The target is a carboxypeptidase family protein from Chromatiaceae, and the sequence used here may represent just one domain of it.

Target sequence: MPTDGQSSQIKTDGGIRYVSGGVGESERSELNALSSQFNLHLMFATQGSGESFSAMRVNILDGRHGSVLTAVSQGPWFYAQLPPGDYSVEVIPSGERGEDQIQRKAVHLDGANPSKLDFYWKR

The binder is a nanobody of 122 residues, numbered sequentially along the chain, as is the target.

Starting nanobody: QVQLQESGGGLVQAGGSLRLSCAASGTTVSIPVMGWYRQAPGKERELVASITTAGITRYADSVKGRFTISRDNAKNTVYLQMNSLKPEDTAVYYCAVWVFNSAGDIRPDKYWGQGTQVTVSS

In silico complex, binder last:
């Protein structure tokens, strides 16, 4: 019988752990319980039109401008555990005109305290 | 300022192939997305394909399996390999790049190429 019934699964790519979710109360509780394991917390919101979640294409680059993590979000929340350093987070919404709506934010991670980045799109 | 140099358009028979390229030069922080759009007479400009710095691609449904986008990050050059061309692929094709010019910018500036005609005869 399956015993790992969590809908939000921690993934590893290139040594980087990450998890995404937050669709509905159950997933939000799952991610809240995991949040201390991750030093980067991303939140995605669409004002006035976000009845259902649209996937986000996430690309995290280090200071050498090399991609250290590329993933597609599975909900409005995205957590990653990265080595200390300076990063750029690029986010492209899914959908017809997503490339026109790309956003980027820089972040410095010290490994101990989480950093939060909020990304907002208008309808 | 960013400069775009496109090449590769022309006249080809149905079933044939063309390869478009577009090189971006100038001072930038980064070019997160490069892509190709097309516009046929009387139609809206539509995305054909896009590719991110990490190589993540997106294609219009009408070209999946026939067109391949790629990029060379060292040269800031994007390519569109167009195989199995059909008359309905006839359009002006535009290179598009999204460019961050400053480290503090949250949103990029978008630049367009001059457009190149692709004509597919039956």
């Amino acid at each position: 019988m399956p015993t790992d019934g969590q809908s939000s699964q921690i993934k590893t790519d290139g040594g980087i752990r990450y998890v995404s979710g937050g669709v509905g109360e159950s997933e939000r509780s799952e991610l809240n319980a995991l949040s201390s394991q991750f030093n980067l917390h991303l939140m995605f919101a669409t004002q006035g039109s976000g009845e259902s979640f649209s996937a986000m294409r996430v690309n995290i680059l280090d200071g050498r401008h090399g991609s250290v993590l590329t993933a597609v979000s599975q909900g409005p929340w995205f957590y990653a555990q990265l080595p200390p350093g300076d990063y750029s987070v690029e986010v492209i919404p899914s959908g017809e005109r997503g490339e026109d709506q790309i956003q980027r934010k820089a972040v410095h991670l010290d490994g101990a305290n989480p950093s939060k980045l909020d990304f907002y799109w208008k309808r | 300022q960013v400069q775009l140099q496109e090449s590769g358009g022309g006249l080809v028979q149905a079933g044939g192939s063309l390869r478009l390229s577009c090189a971006a030069s100038g001072t930038t922080v980064s070019i997160p997305v490069m892509g190709w759009y097309r516009q046929a007479p009387g139609k809206e400009r539509e995305l054909v394909a896009s590719i991110t710095t990490a190589g993540i691609t997106r294609y219009a449904d009408s070209v999946k399996g026939r067109f391949t986008i790629s990029r060379d990050n060292a040269k800031n050059t994007v390519y569109l390999q167009m195989n199995s061309l059909k008359p309905e692929d006839t359009a002006v094709y535009y290179c598009a790049v999204w460019v961050f010019n400053s480290a503090g910018d949250i949103r990029p500036d978008k630049y367009w190429g001059q457009g190149t005609q692709v004509t597919v005869s039956s």

The site spans several target strands, a loop containing Gly95 and Glu96, a short helical stretch containing Glu99 and Asp100, and the following segment from Ile102 to Arg104. All three nanobody CDRs reach it. Every structure here is computed, as is every verdict on whether binding rises, falls or holds steady. Each mutant is built from, and compared with, the best design so far, called the reference.

The first mutant is R58Y+F100L+S102D+P108A. In CDR2, Arg58 forms a salt bridge with target Glu99 and hydrogen bonds to the backbone of target Gly95 and Glu96. In CDR3, Phe100 and Ser102 meet target Arg104, while Pro108 rests against target Ile102. Computed binding goes down sharply, and no reliable complex emerges. Losing the arginine's charge may matter, but the four replacements cannot be separated.

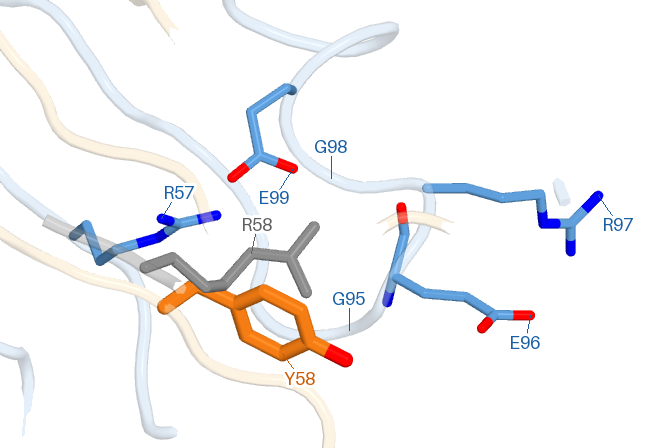
R58Y near target Arg57, Gly95, Glu96 and Glu99, with the old side chain gray, the new one orange and target residues blue. These views use one predicted model apiece and draw its polar contacts as dashes; the discussion ignores those that don't recur across predictions.

F100V+I106L alters two hydrophobic CDR3 residues. Phe100 lies against target Arg104, and Ile106 touches target Gln103 while pairing with Arg104 backbone to backbone. The mutant is predicted to bind much more weakly, and its placement is uncertain. Both positions stay hydrophobic, so size or shape may be the issue.

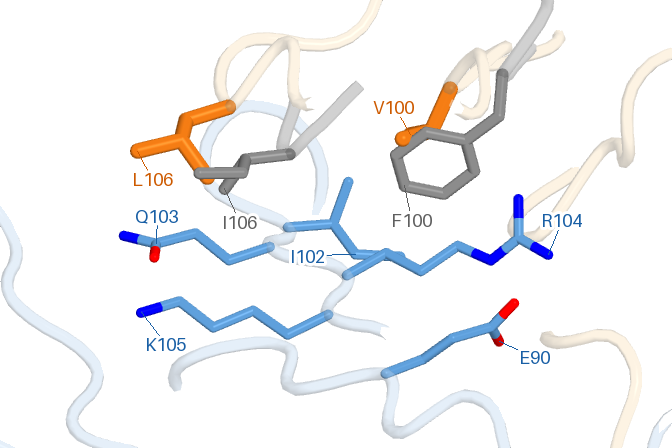
I106L and F100V beside target Ile102, Gln103, Arg104 and Lys105.

P32K puts lysine in place of a CDR1 proline that touches target Ile102. This is computed to be strongly unfavorable. The model yields no dependable pose, but a long, positive side chain plausibly sits poorly by a hydrophobic residue and near target Arg104.

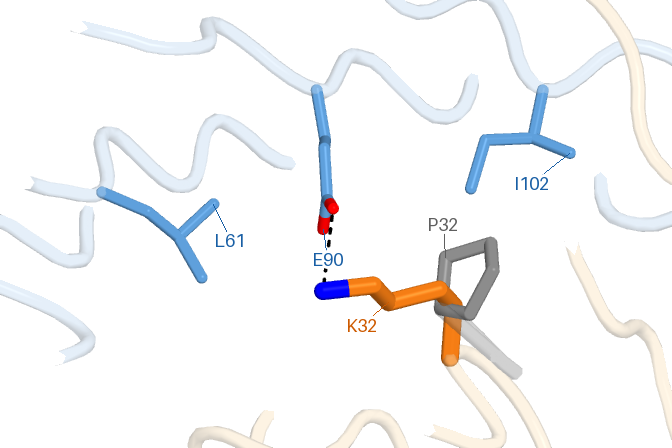
P32K with target Leu61, Glu90 and Ile102.

In V33T+D105S, the affected residues are Val33 of CDR1, which contacts target Glu99, and Asp105 of CDR3, whose backbone hydrogen bonds to target Arg104. Computed binding goes down, with no trustworthy pose to inspect. Either added polarity at 33 or lost negative charge at 105 could be responsible.

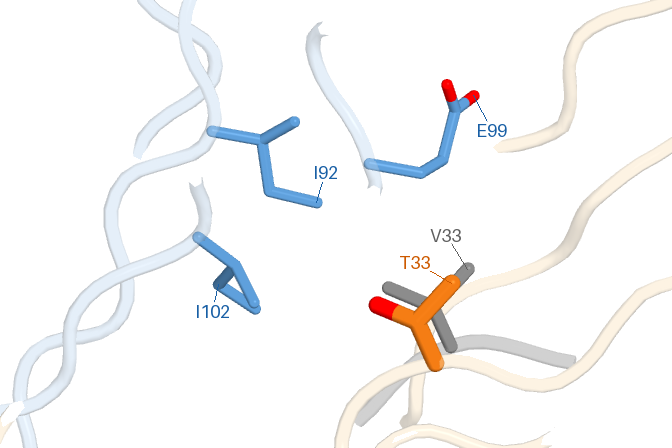
V33T among target Ile92, Glu99 and Ile102.

W98F+D105W changes Asp105 again, together with CDR3 Trp98, which lies against target Glu99 and Asp100 and hydrogen bonds to the backbone of the first and to the second. The pair is computed to be highly unfavorable, and the docking becomes unreliable. Phenylalanine lacks the indole's hydrogen bond donor, though the new bulk at 105 may also contribute.

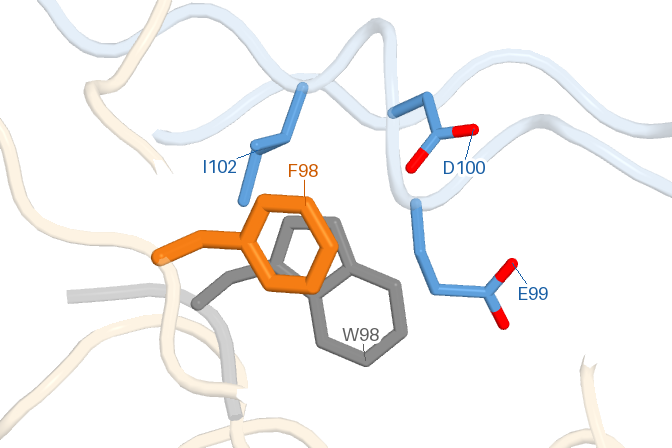
W98F next to target Glu99, Asp100 and Ile102.

T52M lengthens a CDR2 residue that only grazes target Ile92. Predicted binding is essentially unchanged. Methionine reaches target Arg57 and Ile92, and nanobody Val33, Ile56 and Arg58 pick up contacts too, yet these bring no evident benefit. The starting design remains the reference.

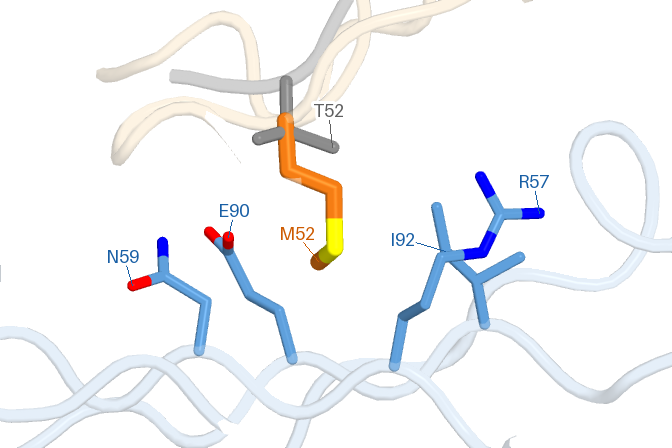
T52M with target Arg57, Asn59, Glu90 and Ile92.

I31T+P32N changes adjacent CDR1 residues: Ile31 has no persistent partner, and Pro32 touches target Ile102. The mutant is predicted to bind much more tightly and becomes the reference. Thr31 now meets target His65 and makes a backbone hydrogen bond to target Arg104, which Asn32 only brushes. Nanobody Val33 shifts from target Glu99 to Ile102, Thr52 settles against target Ile92, and Thr53 hydrogen bonds to target Glu90. Meanwhile, CDR3 Ser102 and Ala103 give up their bonds to target Arg104. Removing proline may let CDR1 reseat itself, but neither replacement can be credited alone.

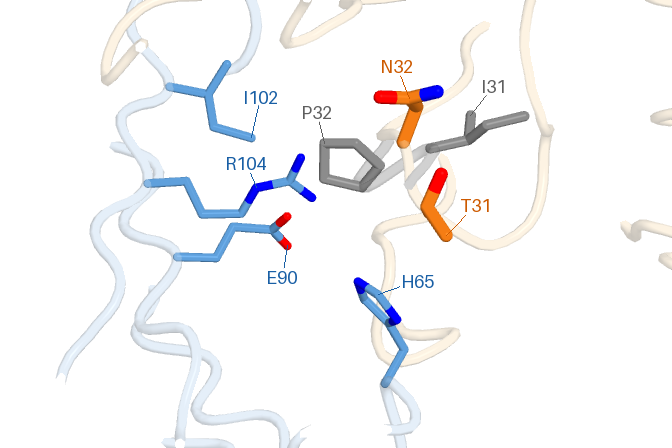
P32N and I31T with target His65, Glu90, Ile102 and Arg104.

A54K enlarges a CDR2 alanine that sits against target Asn59. Computed binding falls steeply, and the complex can no longer be modelled with confidence. There is probably too little room for lysine against this strand.

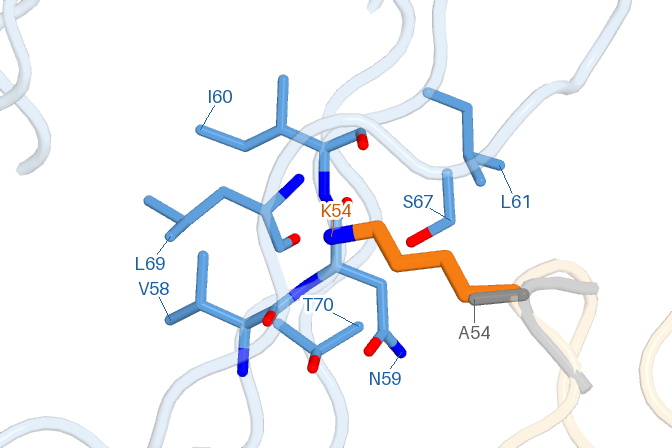
A54K laid onto the earlier design's pose, near target Asn59, Leu61, Ser67 and Thr70.

V33M replaces the valine that now touches target Ile102. This is computed to be favorable, and the mutant takes over as the reference. Met33 spans target Glu99 and Ile102, and framework Leu47 also reaches Glu99, although nanobody Trp98 loses its close packing with target Asp100. A longer nonpolar side chain appears to fill this space better.

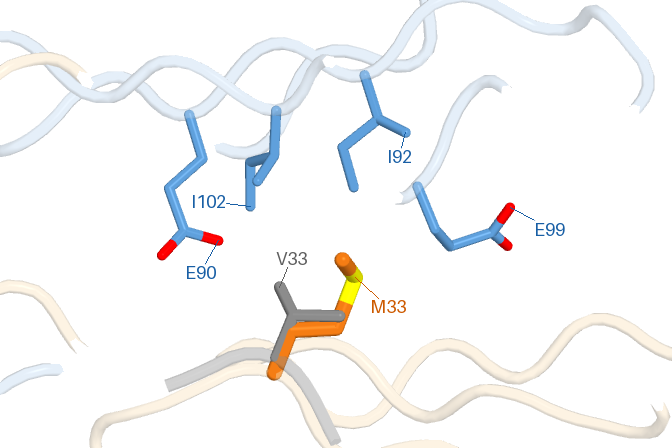
V33M among target Glu90, Ile92, Glu99 and Ile102.

F100N removes the CDR3 ring that lies across target Ile102 and Arg104. The mutant is predicted to bind far more weakly and has no well-defined pose. A small amide presumably cannot cover the isoleucine and the long arginine side chain as phenylalanine does.

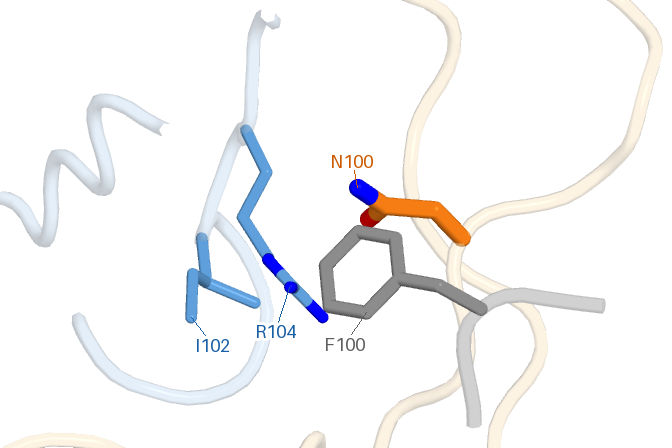
F100N beside target Ile102 and Arg104.

W98H concerns the tryptophan that contacts target Glu99 and Ile102 and hydrogen bonds to the Glu99 backbone and Asp100. The replacement is computed to be very unfavorable, leaving the binding geometry unresolved. Histidine can still donate a hydrogen bond, so the indole's size and reach probably matter.

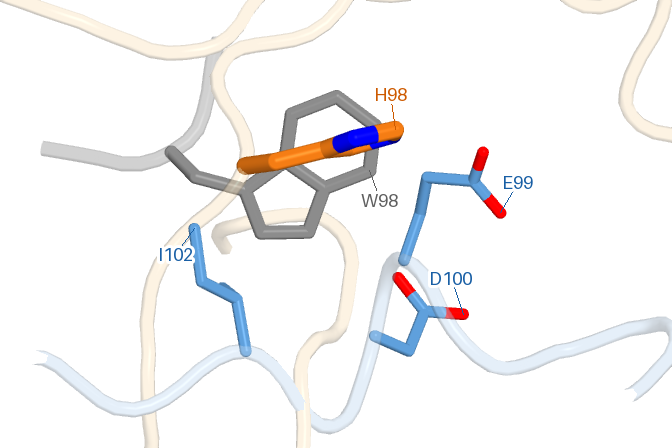
W98H laid onto the earlier design's pose, with target Glu99, Asp100 and Ile102.

S50H+T53I+F100Y+I106V involves both CDR2 and CDR3. Ser50 hydrogen bonds to target Glu99, while Thr53 bonds to target Glu90 and Arg104 and touches Leu61 and His65. Phe100 covers target Ile102 and Arg104, and Ile106 lies along target Gln103 and Lys105. Computed binding goes down greatly. His50 bonds to target Arg57 instead, Ile53 keeps only target Leu61, Tyr100 keeps only target Arg104, and Val106 preserves the old contacts. Nanobody Arg58 loses its salt bridge to target Glu99, and Thr31 its bond to target Arg104. A new bond from nanobody Tyr37 to target Glu99 apparently cannot compensate for the disrupted polar network.

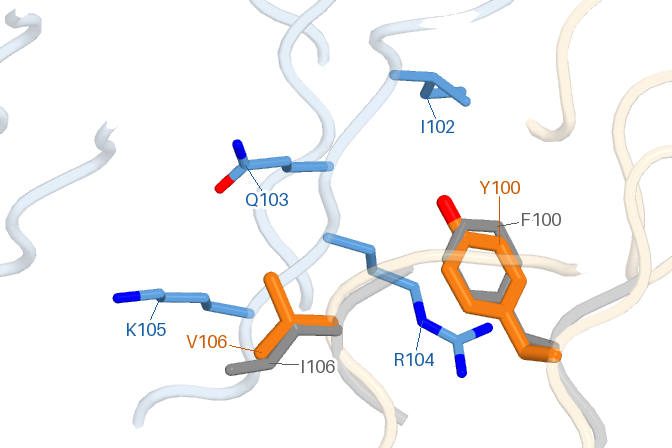
I106V and F100Y beside target Ile102, Gln103, Arg104 and Lys105.

N32G strips the side chain from a CDR1 residue that makes only glancing contact with target Arg104. Much weaker binding is predicted. Gly32 has no stable partner, nanobody Thr31 loses its bond to target Arg104, and Thr53 loses its bonds to target Glu90 and Arg104. Asparagine may therefore hold the loop in a useful shape that flexible glycine does not maintain.

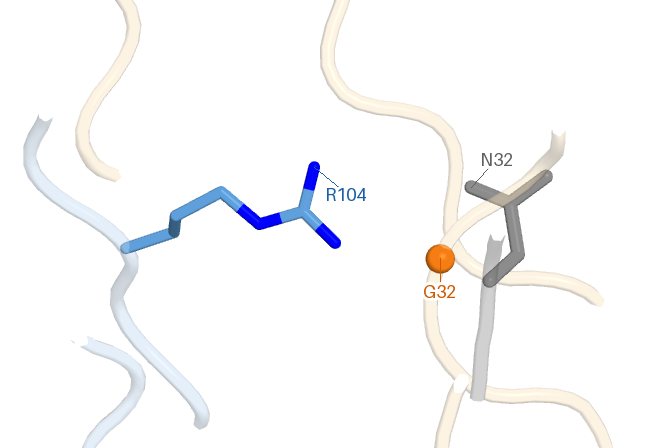
N32G near target Arg104.

M33L+A54S modifies the methionine touching target Glu99 and Ile102 and the alanine against target Asn59. Computed binding stays about level, so the reference is retained. Leu33 keeps both partners and adds target Ile92, while Ser54 lightly skims target Asn59, Leu61, Ser67 and Thr70. The pair seems tolerated because 33 stays large and nonpolar and 54 stays small.

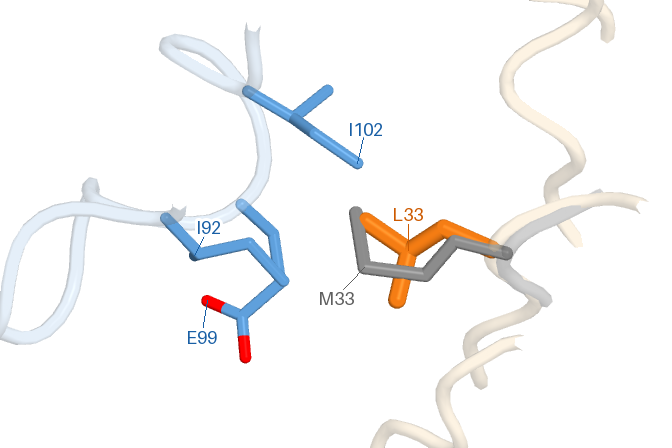
M33L among target Ile92, Glu99 and Ile102.

T53L+I56L+R58Y+I106L replaces Thr53 and Arg58, the partners of target Glu90 and Glu99, along with Ile56, which touches target Thr70, and Ile106, which adjoins target Gln103 and Lys105. The combination is computed to be severely unfavorable, and no convincing pose is found. Giving up polar interactions with both glutamates is a plausible cause, though no replacement is isolated.

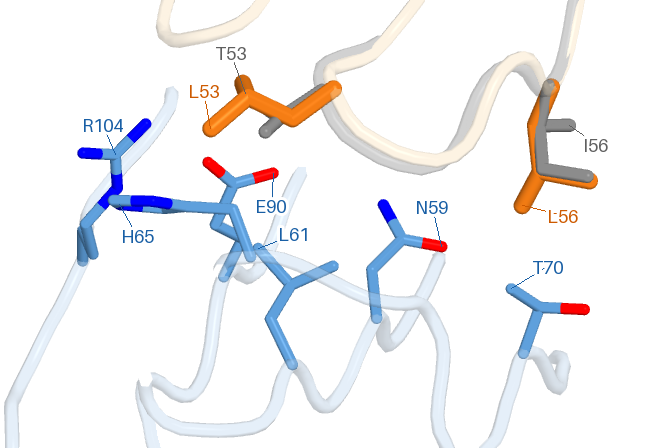
T53L and I56L laid onto the earlier design's pose, near target Asn59, Leu61, Thr70, Glu90 and Arg104.

S50Y+A54Q+W98Y+K110H changes Ser50 and Trp98, both bonded to target Glu99, as well as Ala54 by target Asn59 and CDR3 Lys110, which forms a salt bridge with target Asp100. Predicted binding drops markedly, and the nanobody's position is in doubt. Crowding at 50 and 54, loss of the indole and a weakened charge pair could each play a part.

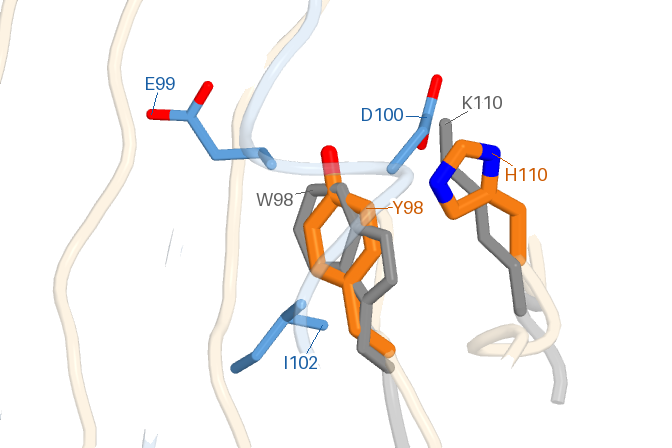
W98Y and K110H laid onto the earlier design's pose, with target Glu99, Asp100 and Ile102.

In M34S+I56G+A103G+I106D, CDR1 Met34 and CDR3 Ala103 have no lasting target contact, Ile56 touches target Thr70, and Ile106 runs along target Gln103 and Lys105. Computed binding goes up, making this the new reference. Asp106 keeps the backbone pairing with target Arg104 and adds a salt bridge to target Lys105. Ser34 and Gly103 remain out of contact, and Gly56 just grazes target Arg57. Nanobody Thr53 loses its bond to target Arg104, and Glu44 its salt bridge to target Arg97. The new charge pair is an attractive explanation, but its share among the four replacements is unknown.

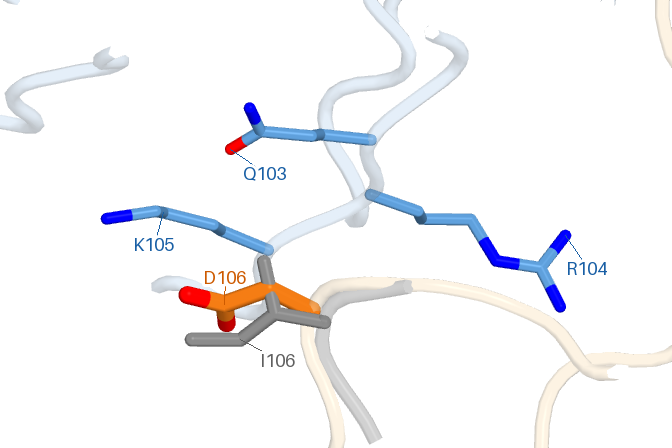
I106D beside target Gln103, Arg104 and Lys105.

This mutant is the best design overall, carrying I31T+P32N+V33M+M34S+I56G+A103G+I106D. It has a confidently modelled interface and is predicted to bind much more tightly than the starting nanobody.

Final nanobody: QVQLQESGGGLVQAGGSLRLSCAASGTTVSTNMSGWYRQAPGKERELVASITTAGGTRYADSVKGRFTISRDNAKNTVYLQMNSLKPEDTAVYYCAVWVFNSGGDDRPDKYWGQGTQVTVSS

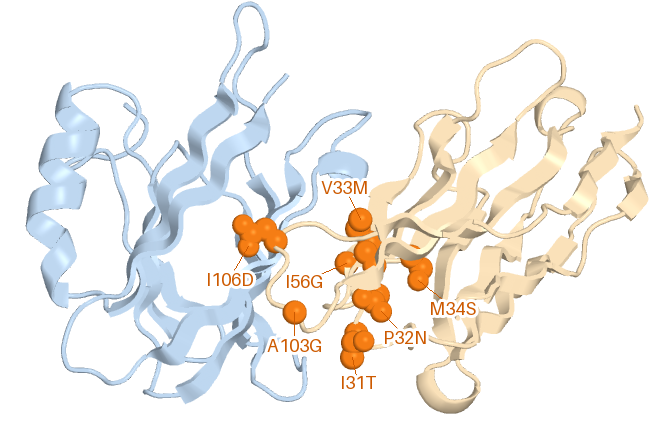
The final complex, with the target pale blue, the nanobody pale orange and side chains that differ from the start as orange spheres.

The predictions favor a binder that covers target Ile102 with nonpolar side chains and meets the surrounding charges with polar ones. On the nanobody, that means tryptophan at 98, phenylalanine at 100, Pro108 alongside them, and methionine or perhaps leucine at 33. Asparagine at 32, paired with Thr31, seems to position CDR1 against target His65 and Arg104.

Around this core, the favored design offers Ser50 and Arg58 to target Glu99, Thr53 to target Glu90, Lys110 to target Asp100, and Asp106 to target Lys105, with the backbone at 106 paired to target Arg104. These positions were varied only in combination, so their individual importance is less certain.

The predictions argue against smaller polar side chains at nanobody positions 98 and 100, lysine or glycine at 32, and a long side chain such as lysine at 54, where a small residue appears to fit. Extra contact alone, as with methionine at 52, need not improve computed binding.